The target is the bifunctional inhibitor/plant lipid transfer protein/seed storage helical domain-containing protein of Amborella trichopoda.

Target sequence: MAKNVVLFFTLIVLGSSIAQQTPQCQEMQREEMVRDLTPCLSYLTADVNSPDTLCCSGVQNVNAGANSRDMRQSICVCLKEVANGILNLKDDRAAALPGLCGVKLNIPISKSTDCTK

Starting binder sequence: MKEKKKEEALELIKELRRIVKQYKNLDSKPVINYEFLITYIEQQIKSGKPAGSIAEKLFDNLEEDEDVFKDEEDKENWKEAFAIAKQLYKLLNQ

The two are predicted to dock like this:
């Protein structure tokens, strides 16, 4: 009976799962980020000249979730996806937003961020 | 105004959000754009602020995106979302 062969195949299959460790933006995480950044839309699309208190609270919430390397990388992917979903996003405003809110967000709000670094 | 009208609008938003999330499980710019617009309308309604022009933008975007959906299930979901967005637009612009 090939019991040892089955055990080896099982271990190989588990090892193959490691090859799928690309950073991803989970649906729940994206939904939360959309809710957090929705108050920023009018600033980001240039309908108003400055972010308001609700917008800046949302930026702080995004930053607060960035508490590990893995979380920062997934948030980076999510921010990239969310930024690409904002119609008429002004890139210079997205870049300036954390600073205007007094938030040291080490992850850019950008359509083109390299999230491998 | 009318608490009843606010409740009707929020119920339409709940259903519209449910349908939009079924388009694609993971991604796509049209889904995220709709998620932002729907959430924006919801937050305006809950804050007692006008949302009629945002609802018009949502309706216009759905109309423009009719041909973007290639899968038959997504096309059927689009028709349902479009009908609800029309109801929402009319309700908020009365």
């Amino acid at each position: 009976m090939a019991k040892n062969v089955v055990l080896f195949f099982t271990l190989i299959v588990l090892g193959s799962s490691i090859a799928q460790q690309t950073p991803q933006c989970q649906e729940m995480q994206r939904e939360e980020m959309v809710r957090d950044l929705t108050p920023c839309l009018s600033y980001l699309t240039a309908d108003v000249n400055s972010p308001d208190t609700l917008c800046c609270s949302g930026v702080q919430n995004v930053n607060a979730g960035a508490n590990s390397r893995d979380m920062r990388q997934s948030i980076c992917v999510c921010l990239k996806e969310v930024a690409n979903g904002i119609l008429n996003l002004k890139d210079d405003r997205a870049a300036a937003l954390p600073g205007l809110c007094g938030v040291k967000l080490n992850i850019p709000i950008s359509k083109s961020t390299d999230c491998t670094k | 105004m009318k608490e009843k009208k606010k409740e009707e609008a929020l119920e339409l938003i709940k259903e519209l959000r449910r349908i939009v999330k079924q388009y694609k499980n993971l991604d796509s710019k049209p889904v995220i754009n709709y998620e932002f617009l729907i959430t924006y309308i919801e937050q305006q309604i809950k804050s007692g602020k006008p949302a009629g022009s945002i609802a018009e933008k949502l309706f216009d975007n759905l109309e423009e995106d009719e041909d973007v959906f290639k899968d038959e299930e997504d096309k059927e979901n689009w028709k349902e979302a479009f009908a609800i967005a029309k109801q929402l637009y009319k309700l908020l612009n009365q």

All structures and outcomes described here are computed predictions, and no binding was measured.

The first design changes Thr39 to Asn and Gln43 to Leu in binder helix 2, and beats the starting binder on predicted binding. Position 39 keeps its contact with target Thr38 but gives up Arg35, while position 43 moves from target Thr38 to Pro39, a suitably nonpolar partner for leucine. Binder Asn33 also gains a backbone-to-backbone hydrogen bond with target Gly85. Neither substitution can be credited alone, and both are carried forward as the working design.

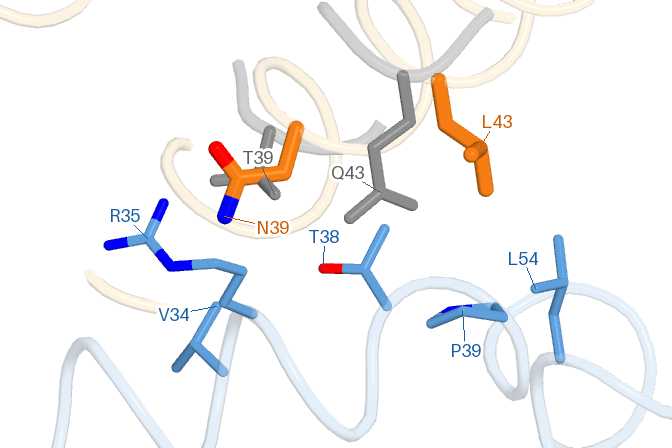
Thr39 to Asn and Gln43 to Leu near target Arg35, Thr38 and Pro39, with old side chains gray, new ones orange and target residues blue. These views use one predicted model apiece and draw its polar contacts as dashes; the description keeps to bonds found in a majority of the models.

Ile32 to Met and Phe36 to Met, when placed in helix 2 of the working design, shift predicted binding sharply downward. Phe36 lies against a largely hydrophobic patch of target Val34, Leu37, Thr38, Leu41, Val82 and Ile86, of which methionine retains only Val34 and Ile86. Position 32 keeps target Arg30 and Val82 but trades Gly85 for Val34 and Glu81, and binder Glu35 loses its salt bridge to target Arg30. Poorer coverage of the patch probably contributes.

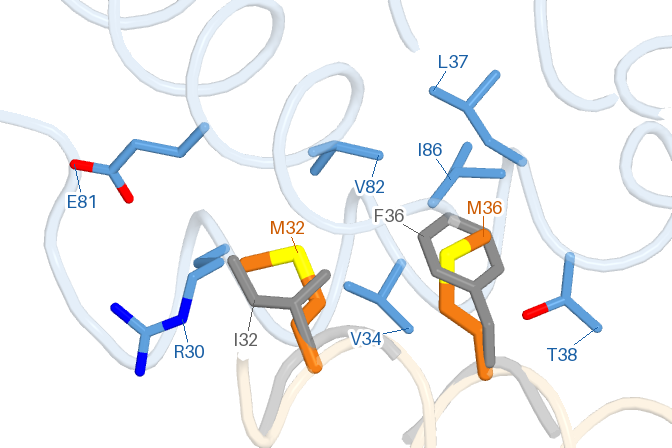
Ile32 to Met and Phe36 to Met with target Arg30, Val34, Val82 and Ile86.

The Ile32 to Leu variant is predicted to bind more weakly than the working design. Leucine still meets target Arg30 and Gly85 but no longer Val82. Because these side chains are equal in size and similarly hydrophobic, the difference suggests that the position of the branch matters.

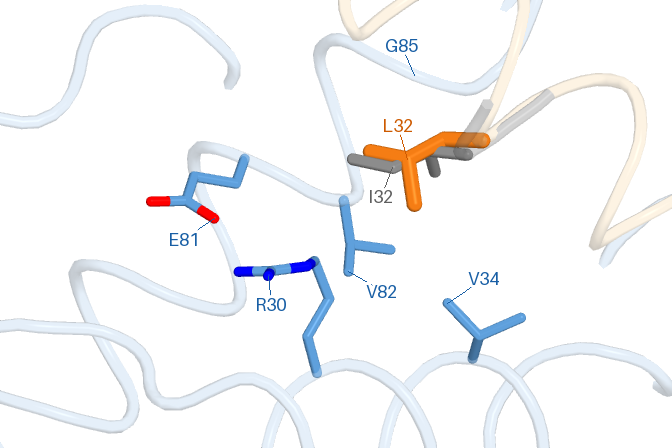
Ile32 to Leu with target Arg30, Val82 and Gly85.

With Leu37 to Phe in binder helix 2, predicted binding is down relative to the working design. Leucine only grazes target Leu41, and the larger ring finds no stable contact. The salt bridge from binder Glu35 to target Arg30 also disappears, so the effect may be indirect.

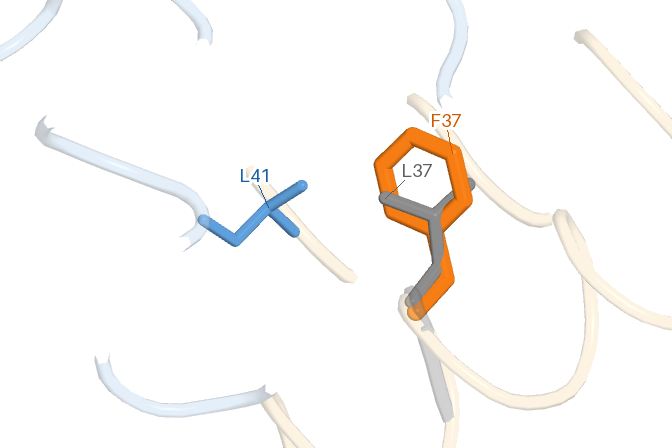
Leu37 to Phe with target Leu41.

The binder bearing Phe36 to Leu is predicted to underperform the working design by a wide margin. Like methionine, leucine reaches only target Val34 and Ile86, and binder Glu35 again loses its salt bridge. This substitution isolates position 36 and suggests that hydrophobicity is insufficient without the breadth of the ring.

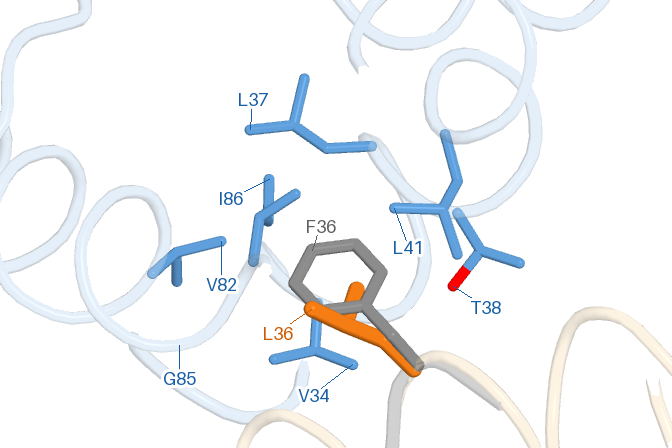
Phe36 to Leu with target Val34, Leu37, Thr38, Leu41, Val82 and Ile86.

Against the working design, Ile32 to Asp with Asn33 to Trp loses heavily on computed binding. Aspartate leaves target Arg30, Val82 and Gly85 for Val34. Tryptophan reaches target Leu41, Ile86 and Leu87, but the backbone hydrogen bond to Gly85 is lost, as is the salt bridge of binder Glu35. Placing a charge in a partly nonpolar site may cost more than the new aromatic contacts return.

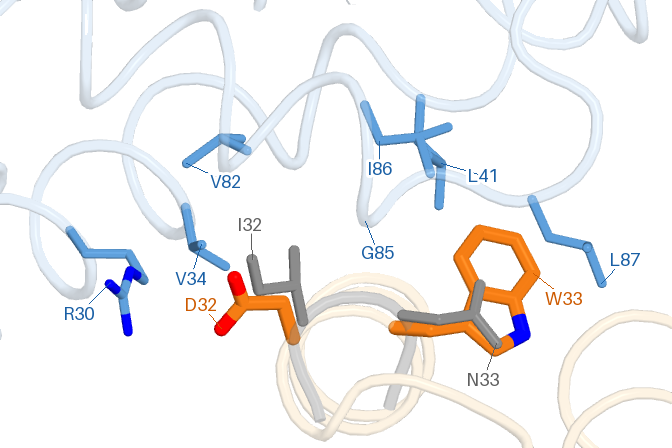
Ile32 to Asp and Asn33 to Trp with target Arg30, Val34, Gly85 and Leu87.

Phe36 to Val, when placed in the working design, shifts modelled binding very unfavorably. Valine holds only Val34 and Leu41 of the target patch, and binder Asn33 loses its hydrogen bond to target Gly85. This short side chain apparently cannot span the surface that phenylalanine covers.

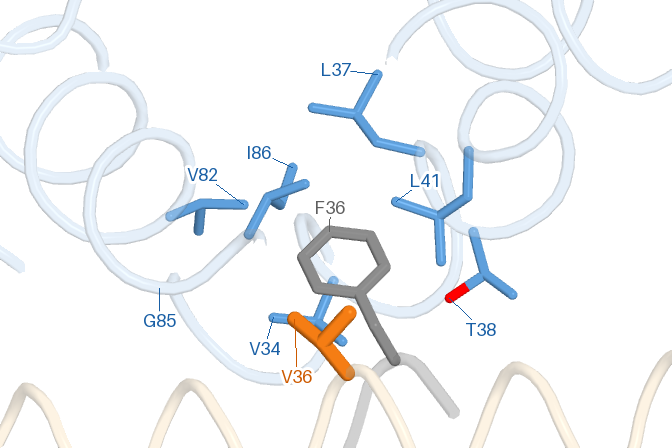
Phe36 to Val with target Val34, Leu37, Thr38, Leu41, Val82 and Ile86.

The Tyr40 to Asn variant is expected to show weaker binding than the working design. From helix 2, tyrosine rests against target Thr38, Leu41 and Ser42 and forms a hydrogen bond with the serine. Asparagine keeps Thr38 and Leu41 but loses Ser42, and the backbone bond between binder Asn33 and target Gly85 also goes. The contacts do not show which loss, if either, is responsible.

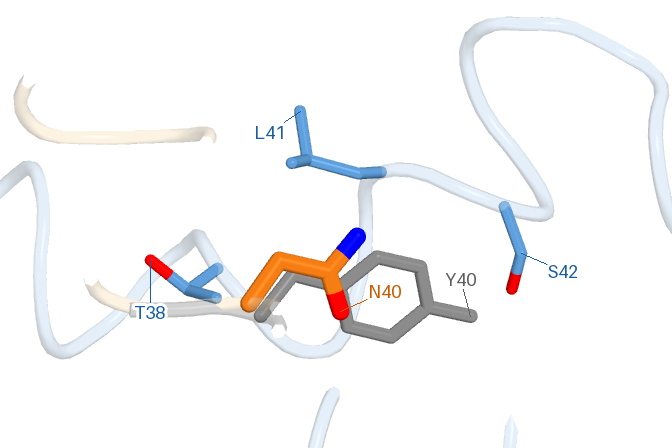
Tyr40 to Asn with target Thr38, Leu41 and Ser42.

With Lys21 to His in binder helix 1, predicted binding is about level with the working design. A salt bridge to target Glu31 becomes a simple contact with the same residue, suggesting that the charge pairing adds little. The working design keeps Lys21.

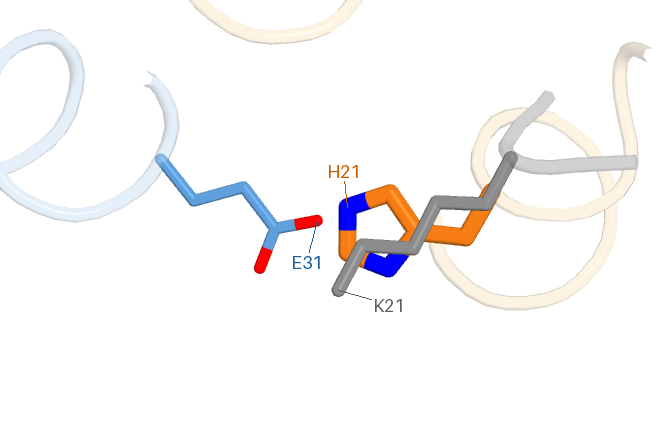
Lys21 to His with target Glu31.

The binder bearing Tyr40 to Ala and Asn61 to Ser is predicted to outperform the working design. Alanine gives up target Ser42 and only brushes Thr38 and Leu41, while position 61, in helix 3, remains in marginal contact with target Leu87. These contacts do not explain the gain, although they indicate that the tyrosine's hydrogen bond is dispensable in this combination. Both substitutions are carried forward.

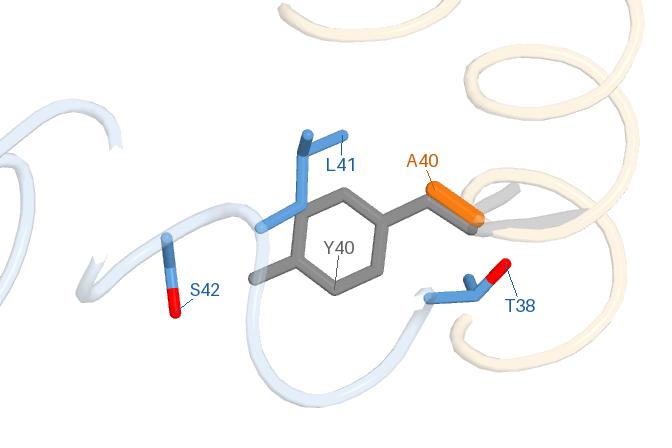
Tyr40 to Ala with target Thr38, Leu41 and Ser42.

Against the updated working design, Lys29 to Pro wins on predicted binding. Both side chains lie against target Asn84, and the gain comes despite loss of the salt bridge between binder Glu35 and target Arg30. Position 29 is near the start of helix 2, where proline is often well tolerated and may stiffen the backbone in a useful conformation. Pro29 joins the working design.

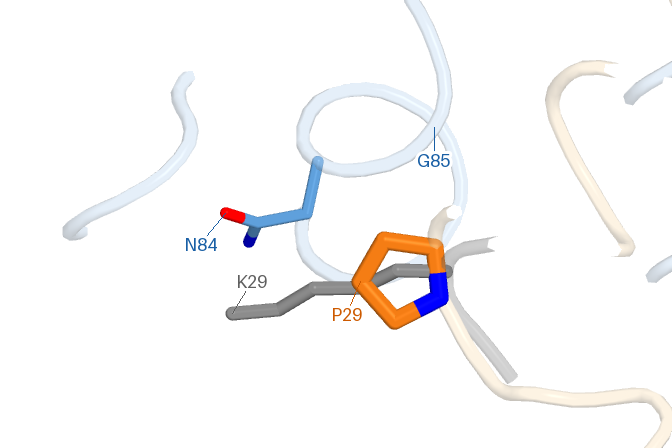
Lys29 to Pro with target Asn84 and Gly85.

Leu26 to Phe and Asn33 to His, when placed in the working design, shift predicted binding unfavorably. In the loop before helix 2, position 26 keeps target Glu27 and adds Arg30. Histidine settles against target Leu87, whereas asparagine now only skims Gly85 and Leu87. Added contact thus brings no net benefit, and the source of the loss is unclear.

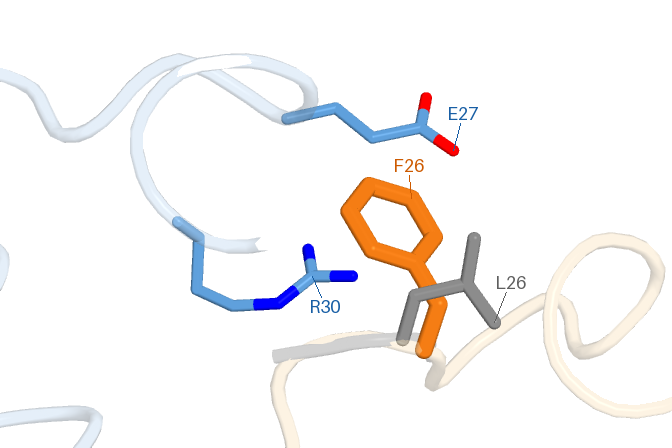
Leu26 to Phe with target Glu27 and Arg30.

The variant with Ile32 to Lys and Phe36 to Tyr is predicted to bind far more weakly than the working design. It cannot be placed reliably on the target, so its contacts are unknown. In the working design, Ile32 meets target Arg30, Glu81 and Gly85, and Phe36 covers the hydrophobic patch. A positive charge near target Arg30 or a hydroxyl pushed into the patch could each be disruptive.

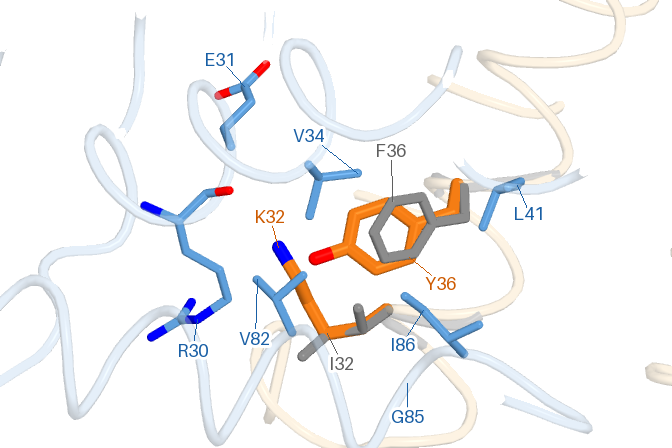
Ile32 to Lys and Phe36 to Tyr, overlaid on the working design's pose, with target Arg30, Val34, Leu41 and Ile86.

With Asp27 to Asn and Asn33 to Gln on the binder, computed binding is down relative to the working design. The loop substitution at position 27 removes a negative charge close to target Glu81 and forms hydrogen bonds with Arg30 and Glu81. Gln33 leans on target Leu87, and binder Glu35 regains its salt bridge. These apparently favorable changes do not account for the outcome.

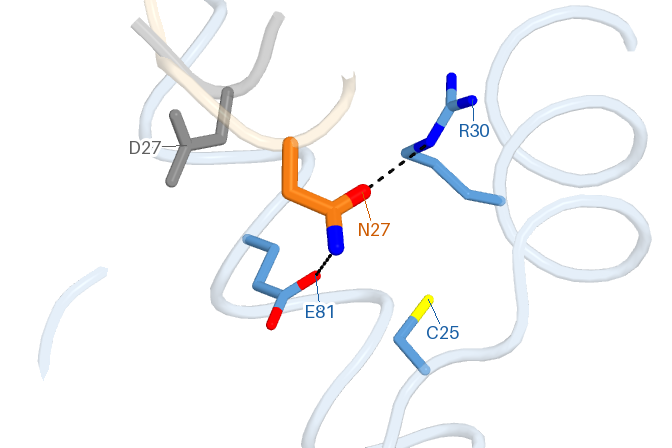
Asp27 to Asn with target Cys25, Arg30 and Glu81.

The binder bearing Ile32 to Met and Asn39 to His is expected to fall far short of the working design. Methionine keeps target Arg30 but exchanges Glu81 and Gly85 for Val82, while histidine keeps target Thr38 and adds Arg35. Losing isoleucine's shape is a plausible cause, consistent with the other substitutions at position 32, but histidine may share responsibility.

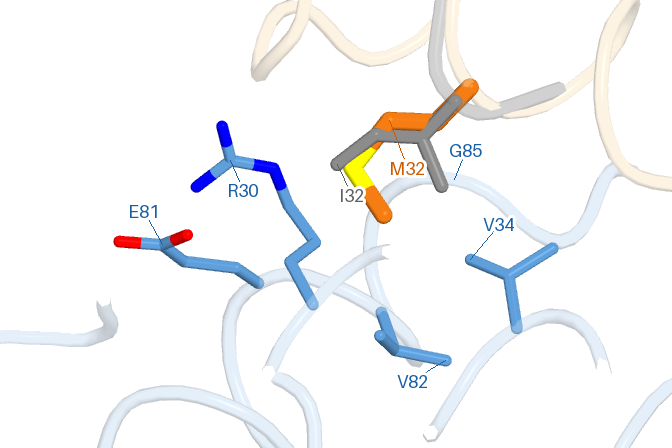
Ile32 to Met with target Arg30, Glu81, Val82 and Gly85.

Against the working design, Pro29 to Ser with Phe36 to Ser loses by a large margin on modelled binding. No dependable arrangement of the complex emerges. The pair removes both the proline beside target Asn84 and the ring over the hydrophobic patch, which a small polar serine is unlikely to replace.

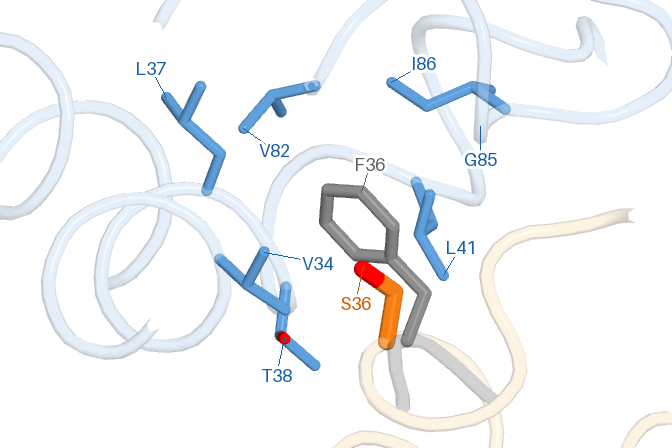
Phe36 to Ser, overlaid on the working design's pose, with target Val34, Leu37, Leu41, Val82 and Ile86.

The best design overall combines Lys29 to Pro, Thr39 to Asn, Tyr40 to Ala, Gln43 to Leu and Asn61 to Ser. Its interface is modelled with confidence, and its predicted binding is far better than that of the starting binder.

Final binder sequence: MKEKKKEEALELIKELRRIVKQYKNLDSPPVINYEFLINAIELQIKSGKPAGSIAEKLFDSLEEDEDVFKDEEDKENWKEAFAIAKQLYKLLNQ

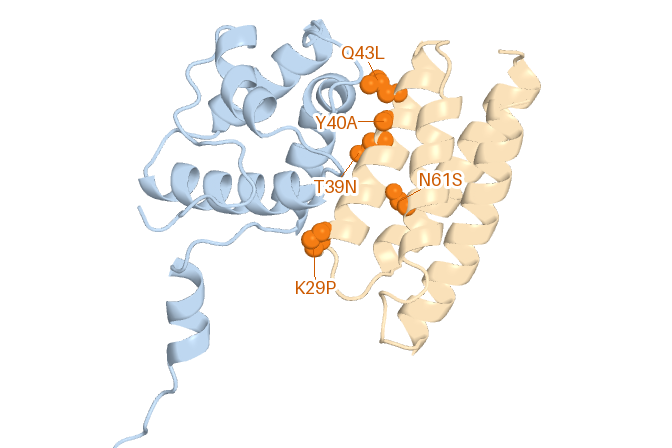
The final complex, with the target pale blue, the binder pale orange and side chains that differ from the start as orange spheres.

For this target, the predictions favor an interface carried by binder helix 2. Position 36 is best served by phenylalanine, spread across target Val34, Leu37, Thr38, Leu41, Val82 and Ile86, and position 32 by isoleucine, against target Arg30, Glu81 and Gly85. Proline is favored at position 29, beside target Asn84. Binder Asn39 and Leu43, facing target Thr38 and Pro39, are supported only as a pair, as are the small binder residues Ala40 and Ser61.

Salt bridges appear secondary. The one from binder Lys21 to target Glu31 can be replaced with little predicted effect, the one from binder Glu35 to target Arg30 is absent from the best design, and the one from binder Lys57 to target Asp47 is present but untested. The predictions argue against aliphatic replacements for Phe36, even a conservative change to Ile32, phenylalanine at position 37 and asparagine at position 40. Charge at position 32, hydroxyl-bearing residues at 36 and larger residues at 33 also appear best avoided, although each is seen only alongside another substitution.